The starting design is a 122-residue nanobody directed against a RAMA domain-containing protein from Streptomycetaceae. All structures and binding outcomes described here are inferred by computation, not observed by experiment. Residues are numbered sequentially along each chain, without an antibody numbering scheme.

Target sequence: MTVVIRVSLPNATVETKTVGDDIHIDIRVAEDGSDSATSTTPGGLAPMLERGDLVAGEELYWSRPRLGVKHLATVLPNGWLQFDGKAYRTPSGAAVAAAHTAADGWTAWRRSRDGVIIGSLRNQD

Starting nanobody: QVQLQESGGGSVQPGGSLTLSCAASGYTFSDYNMGWFRQAPGKENEGVAAIFNFGGLTTYADSVKGRFTISRDNAKDTVYLRMNSLKPEDTAIYYCASTKNNPLNKDYMKYWGQGTQVTVSS

The two are predicted to dock like this:
Amino acid sequence: MTVVIRVSLPNATVETKTVGDDIHIDIRVAEDGSDSATSTTPGGLAPMLERGDLVAGEELYWSRPRLGVKHLATVLPNGWLQFDGKAYRTPSGAAVAAAHTAADGWTAWRRSRDGVIIGSLRNQD
Amino acid sequence: QVQLQESGGGSVQPGGSLTLSCAASGYTFSDYNMGWFRQAPGKENEGVAAIFNFGGLTTYADSVKGRFTISRDNAKDTVYLRMNSLKPEDTAIYYCASTKNNPLNKDYMKYWGQGTQVTVSS
Repeated sequence: MTVVIRVSLPNATVETKTVGDDIHIDIRVAEDGSDSATSTTPGGLAPMLERGDLVAGEELYWSRPRLGVKHLATVLPNGWLQFDGKAYRTPSGAAVAAAHTAADGWTAWRRSRDGVIIGSLRNQD
Repeated sequence: QVQLQESGGGSVQPGGSLTLSCAASGYTFSDYNMGWFRQAPGKENEGVAAIFNFGGLTTYADSVKGRFTISRDNAKDTVYLRMNSLKPEDTAIYYCASTKNNPLNKDYMKYWGQGTQVTVSS
């Protein structure tokens, strides 16, 4: 039997060790979104920054025409995304903050300079 | 009343150094990203350096990388721009500005300083 455990929380760390006949899984979640002291973890945009598909300081946007709203976010040098003064490790974290509900940031956010959906940059392989 | 007040401008010979300061008041400084912008005569205002309110992260225009250093002191509500190896092309009025958004985009700045002149000439 294969057990797959996926952690999708911002700033989450997972450690696994065997204790006797048991496997212990320790999941630690730092305070989400606004804690500048925890910026040492690379953000979800870091691979795009490394490839040059995104540039630090670059603007992303999410237009929600039905609500008459255009959200703006800034790509941070460590691959996090800053929205409304708070930093999120992933685009989805920023999108949830902007929408106040479940949202997929990889389909929500677009690169302002050309309108490309940032999820398309993620799948460049 | 929000105020951003630059100081430290002046004249210097090529290769010289200056440090600009920008004192903020009337708002919660630590909630904002800070940027330095400059405008040379006949040129558009351009972003030079920015420091985020998160993680001490900084970013720079290519023309100043390695020569300029932005820093902030949240206890003193002050942002600094240390400028080394100054060139005549750095001659401009320098402005500090603040935003909760992209701190290198002049169109998204919420608050602006009055500007301080930096002149680099022999």

The nanobody sits against target strands and adjoining loops. From CDR2, Phe52, Phe54 and Leu57 gather around the target's Leu76, while Asn53 and CDR1's Asn33 hydrogen-bond to the target's Gln82. From CDR3, Lys100, Asn101, Asn102 and Tyr108 meet the target's Asp84, Leu72, Thr74 and Glu59, respectively. Each mutant is built on, and compared with, the current lead, initially this design.

## Mutant 1

Substituting Asn102 to Leu and Pro103 to Val is predicted to impair binding, and leaves the pose uncertain. Asn102 hydrogen-bonds to the backbone of the target's Gly57, which a leucine side chain cannot do. Pro103 only grazes the target's Thr74 but may stiffen CDR3, so either substitution could be responsible.

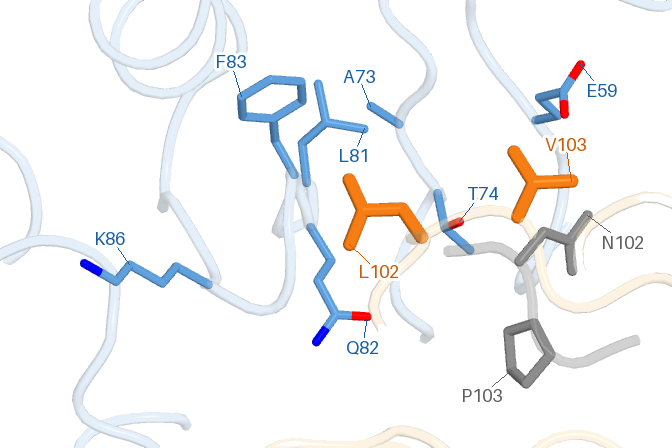
Asn102 to Leu and Pro103 to Val, overlaid on the earlier pose near target Thr74, with old side chains gray, new ones orange and target residues blue. These views use one predicted model apiece and draw its polar contacts as dashes; only those that persist from model to model count as bonds in the text.

## Mutant 2

Leu57 to Phe gives a far better predicted binder, which becomes the current lead. Like leucine, the ring rests on the target's Leu76, Pro77 and Asn78, and its broader face probably covers them more fully. The gain comes although Phe52 leaves the target's Pro77 and the Asn102 backbone loses its hydrogen bond to the target's Thr74.

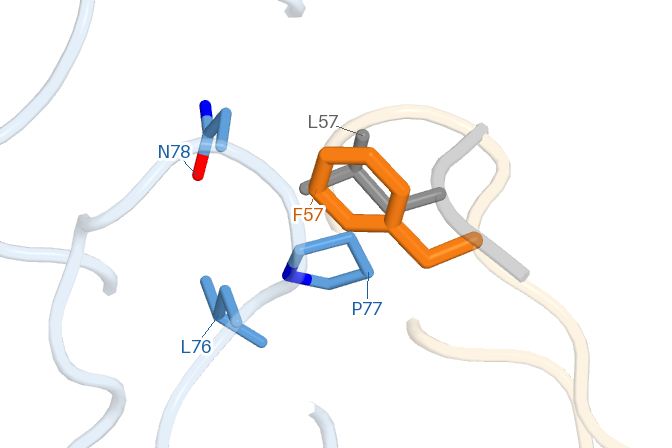
Leu57 to Phe beside target Leu76, Pro77 and Asn78.

## Mutant 3

With Phe52 to Tyr and Tyr108 to Arg, the design ranks higher, and both are carried forward. Tyr52 keeps the packing on the target's Thr74 and Leu76. Arg108 replaces a hydrogen bond to the target's Glu59 with a salt bridge, still lying against its Leu72. Elsewhere, Lys100 gains a salt bridge to the target's Asp84 but loses a backbone bond to its Gly85, Asn102 regains its backbone bond, and Phe57 slips off the target's Leu76. Charge pairing plausibly helps, though neither substitution is isolated.

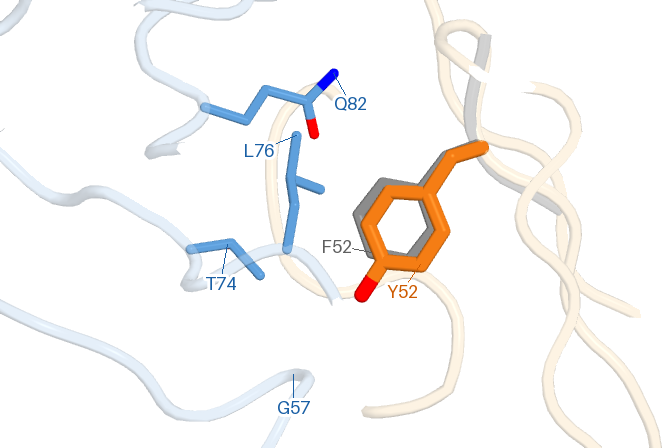
Phe52 to Tyr near target Thr74 and Leu76.

## Mutant 4

Gly55 to Asp makes predicted binding much weaker, with no reliable pose. The glycine merely brushes the target's Ser39, so lost contact explains little. Aspartate's short, charged side chain may sit awkwardly in this turn.

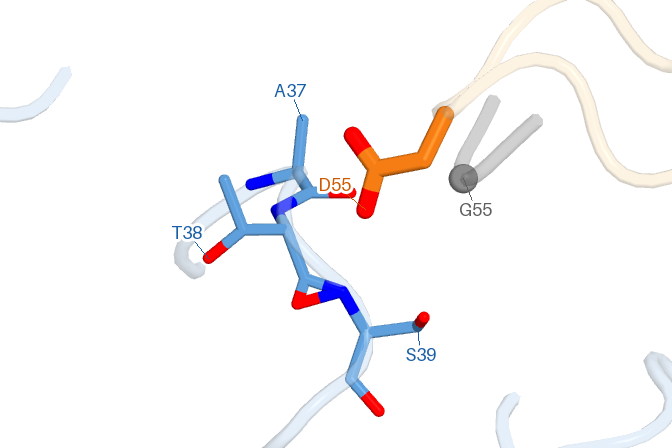
Gly55 to Asp, overlaid on the earlier pose near target Ala37, Thr38 and Ser39.

## Mutant 5

Tyr52 to Asn with Asn102 to Thr ranks far lower, and the nanobody cannot be placed with confidence. Asparagine lacks the ring that covers the target's Thr74 and Leu76, while the shorter threonine may not reach the backbone of its Gly57. Either loss could matter.

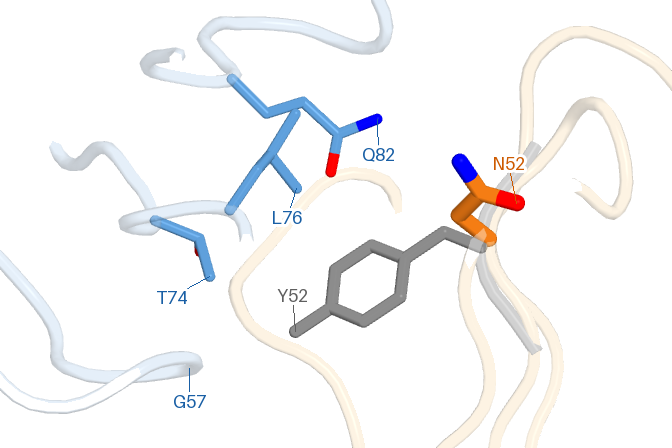
Tyr52 to Asn, overlaid on the earlier pose near target Thr74 and Leu76.

## Mutant 6

After Asn53 to Thr and Phe57 to Trp, the modelled interface deteriorates sharply and has no dependable pose. Threonine may fail to reproduce Asn53's hydrogen bonds to the target's Gln82 and Gly85 backbone. Tryptophan may also be too bulky where Phe57 meets the target's Ser39, Pro77 and Asn78.

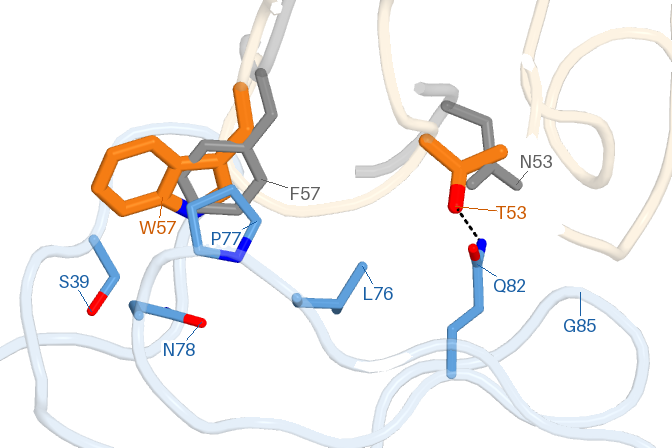
Asn53 to Thr and Phe57 to Trp, with target Pro77, Asn78, Gln82 and Gly85.

## Mutant 7

Phe57 to Leu with Asn102 to Leu yields a much poorer predicted binder, its placement unresolved. The first reverses the gain of mutant 2, and the second removes the amide that bonds to the target's Gly57. Both probably contribute.

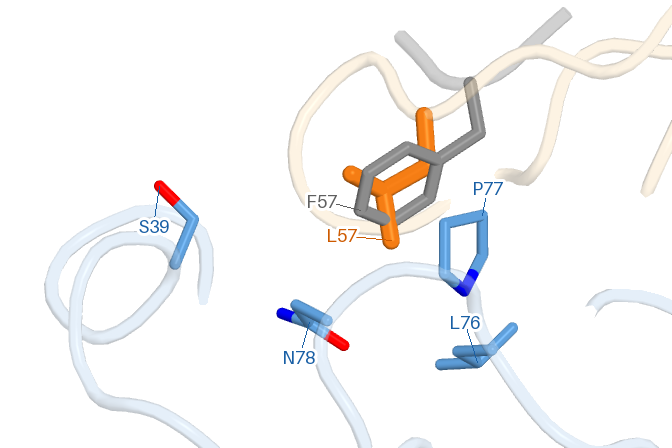
Phe57 to Leu beside target Ser39, Leu76, Pro77 and Asn78.

## Mutant 8

Phe54 to Tyr with Leu104 to Phe is predicted to improve binding, making this the current lead. The ring at 54 stays on the target's Leu76, Trp80 and Ala87, and now touches its Asp35 instead of Ala37. Position 104 has no persistent target contact before or after, and this comparison cannot divide the credit.

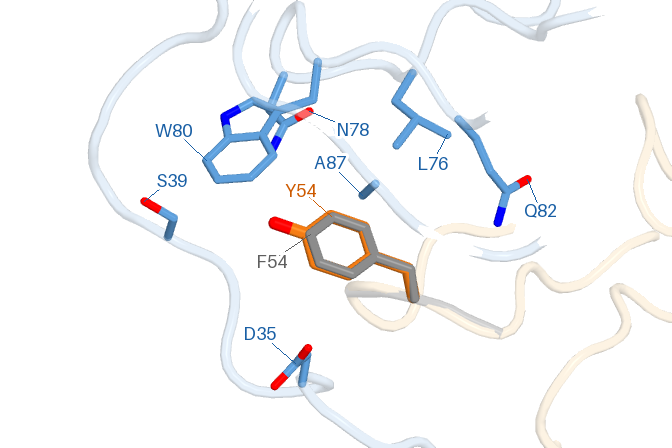
Phe54 to Tyr in the new pose, among target Asp35, Leu76, Trp80 and Ala87.

## Mutant 9

Arg108 to Ser ranks far lower. Serine is too short to maintain contact, giving up the salt bridge to the target's Glu59 and the packing on its Leu72. This single substitution suggests that arginine's charge and reach contribute substantially.

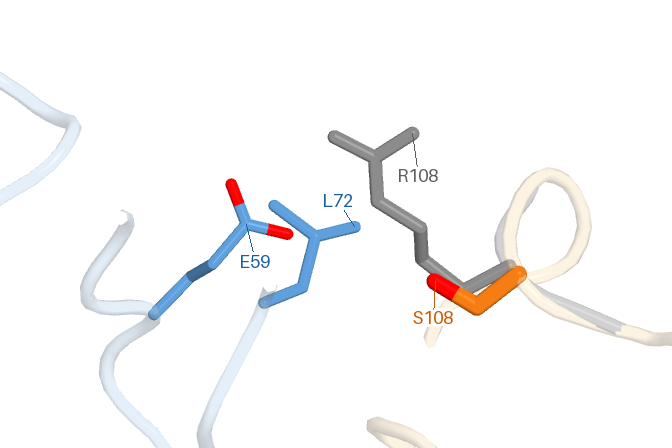
Arg108 to Ser opposite target Glu59 and Leu72.

## Mutant 10

Tyr54 to Phe leaves predicted binding essentially unchanged, and the lead keeps tyrosine. The ring trades the target's Asp35 for Ala37 while holding its Leu76, Trp80 and Ala87, so the hydroxyl appears dispensable. Phe104 may therefore have contributed in mutant 8, although no contact explains how.

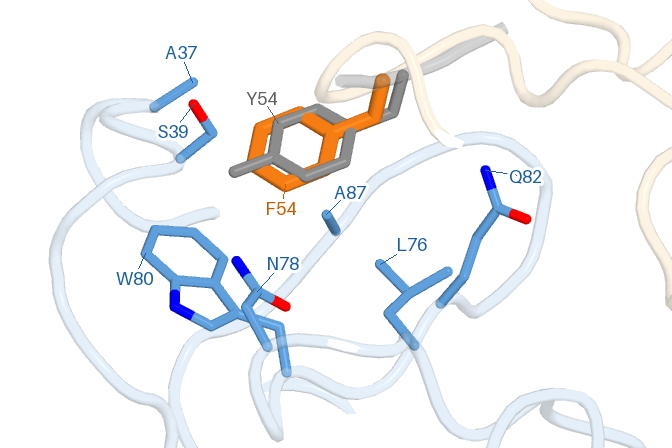
Tyr54 to Phe among target Ala37, Leu76, Trp80 and Ala87.

## Mutant 11

Gly56 to Glu is a poorer predicted binder than the current lead. Neither residue stays in touch with the target, so the contacts offer no explanation. CDR2 may depend on glycine's backbone freedom here.

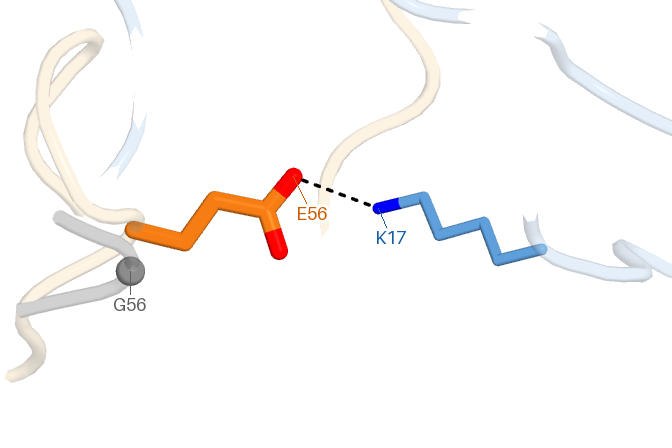
Gly56 to Glu in the new pose, with target Lys17.

## Mutant 12

Asn53 to Pro is predicted to impair binding severely, and no credible pose emerges. Proline cannot supply the hydrogen bonds to the target's Gln82 and Gly85. Its ring also constrains the backbone, possibly displacing the neighbouring aromatic residues.

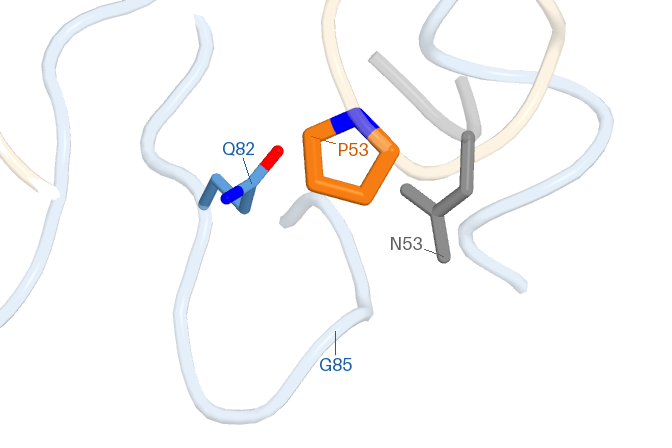
Asn53 to Pro beside target Gln82 and Gly85.

## Mutant 13

With Asp31 to Arg and Asn53 to Phe, predicted binding is far weaker and the pose is doubtful. Asp31 only skims the target's Gly85, whereas phenylalanine replaces a hydrogen-bonding amide with nonpolar bulk. Position 53 is the likelier cause, but the charge reversal at 31 cannot be excluded.

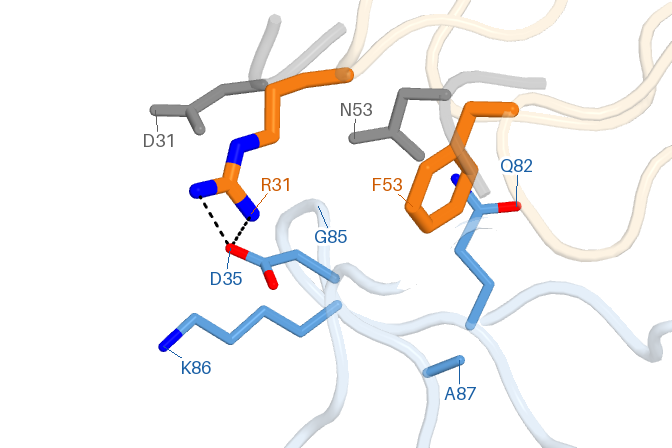
Asp31 to Arg and Asn53 to Phe near target Asp35, Gln82 and Gly85.

## Mutant 14

Gly55 to Leu with Arg108 to Lys ranks much lower. In the current lead, the Gly55 backbone hydrogen-bonds to the target's Thr38; leucine instead leans on its Ser39. Lysine keeps the salt bridge to the target's Glu59 but not the packing on Leu72. The pose shifts and Asn101 also bonds to that glutamate. Preserving the charge pair is apparently not enough for this combination.

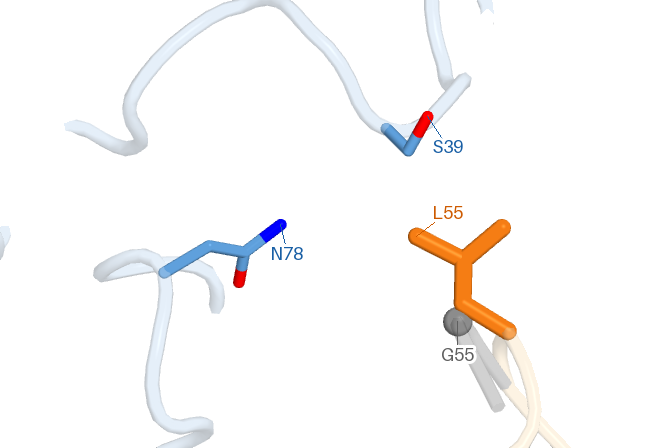
Gly55 to Leu in the new pose, near target Ser39 and Asn78.

## Mutant 15

Tyr54 to Ile and Asn102 to Tyr produce a far poorer predicted binder without a settled pose. Branched isoleucine may not match a flat ring against the target's Leu76, Trp80 and Ala87. Tyrosine may crowd the target's Gly57, where Asn102 packs and bonds. Their effects cannot be separated.

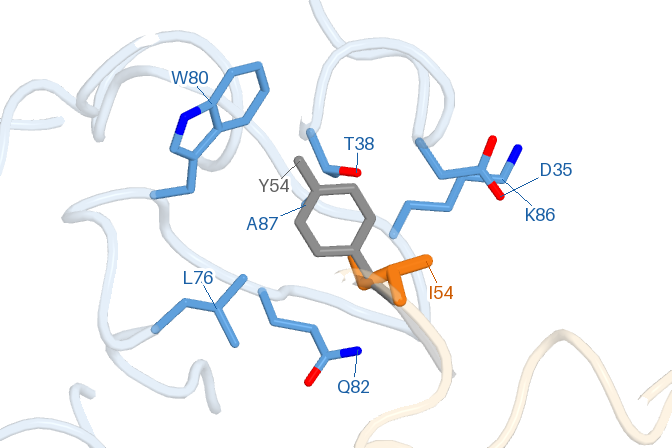
Tyr54 to Ile near target Leu76, Trp80 and Ala87.

## Mutant 16

On substituting Asp31 to Glu and Gly56 to Thr, the modelled interface deteriorates markedly. The contacts do not explain this: position 31 still grazes the target's Gly85, and 56 still has no lasting partner. Alongside mutant 11, it hints that the loop prefers glycine at 56.

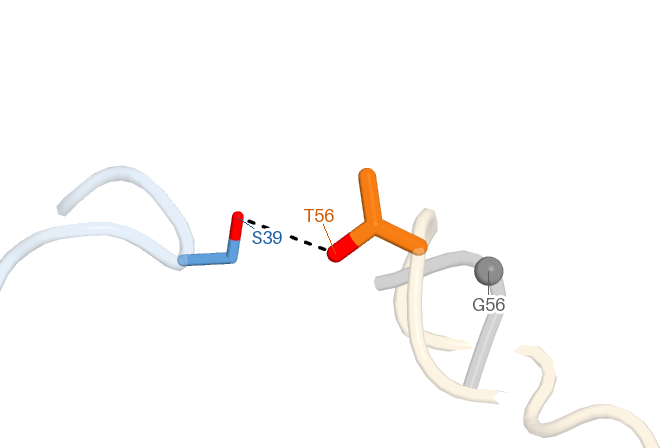
Gly56 to Thr, with target Ser39.

## Mutant 17

Tyr54 to Phe with Gly55 to Glu ranks about level with the current lead, which is retained. Phe54 keeps the main aromatic packing and touches the target's Ser39 instead of Asp35. Glu55 exchanges the backbone bond to the target's Thr38 for packing and hydrogen bonding with its Ser39. Position 55 can thus accept an acidic side chain in this setting, perhaps because glutamate reaches further than aspartate.

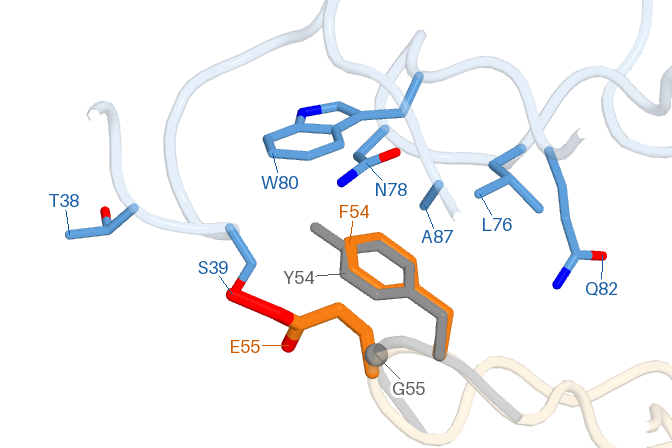
Tyr54 to Phe and Gly55 to Glu near target Thr38, Ser39 and Trp80.

## Mutant 18

Asn101 to Gly with Arg108 to Glu is predicted to impair binding greatly. Glycine gives up the packing on the target's Leu72, and Glu108 brings a negative charge close to its Glu59. Tyr52 and the Asn102 backbone also lose contact with the target's Thr74. Repulsion is a likely contributor, though it is not isolated.

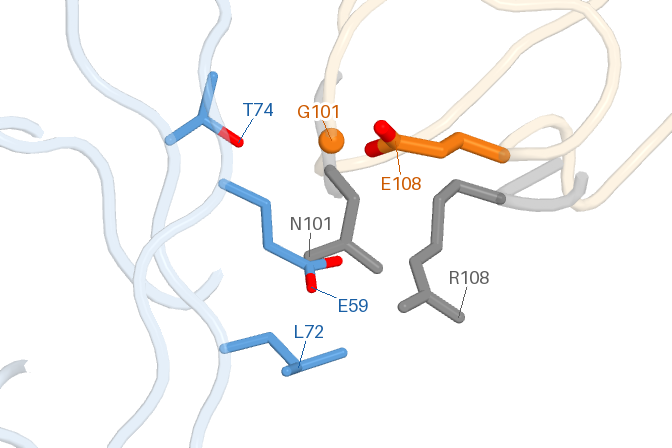
Asn101 to Gly and Arg108 to Glu, with target Glu59, Leu72 and Thr74.

## What the predictions favor

The best design is mutant 8, carrying Phe52 to Tyr, Phe54 to Tyr, Leu57 to Phe, Leu104 to Phe and Tyr108 to Arg. It ranks far higher than the start, and its interface is modelled with confidence.

Final nanobody: QVQLQESGGGSVQPGGSLTLSCAASGYTFSDYNMGWFRQAPGKENEGVAAIYNYGGFTTYADSVKGRFTISRDNAKDTVYLRMNSLKPEDTAIYYCASTKNNPFNKDRMKYWGQGTQVTVSS

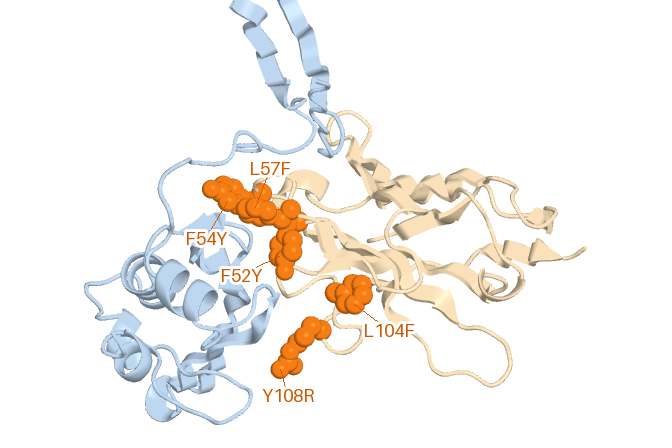
The final complex, with the target pale blue, the nanobody pale orange and substituted side chains as orange spheres.

The predictions favor aromatic CDR2 residues around the target's Leu76: phenylalanine at 57 over its Pro77 and Asn78, phenylalanine or tyrosine at 54 against its Trp80, and probably a ring at 52. Beside this packing, they favor asparagine at 53, joining Asn33 at the target's Gln82, and at 102, facing the target's Gly57 backbone, although 102 is never varied alone. Arginine at 108 offers both charge for the target's Glu59 and packing for its Leu72, while the nanobody's Lys100 pairs with the target's Asp84.

The predictions argue against replacing Asn53 or Asn102, placing a short or acidic residue at 108, putting aspartate at 55, or adding a side chain at 56, even though that glycine has no regular contact with the target.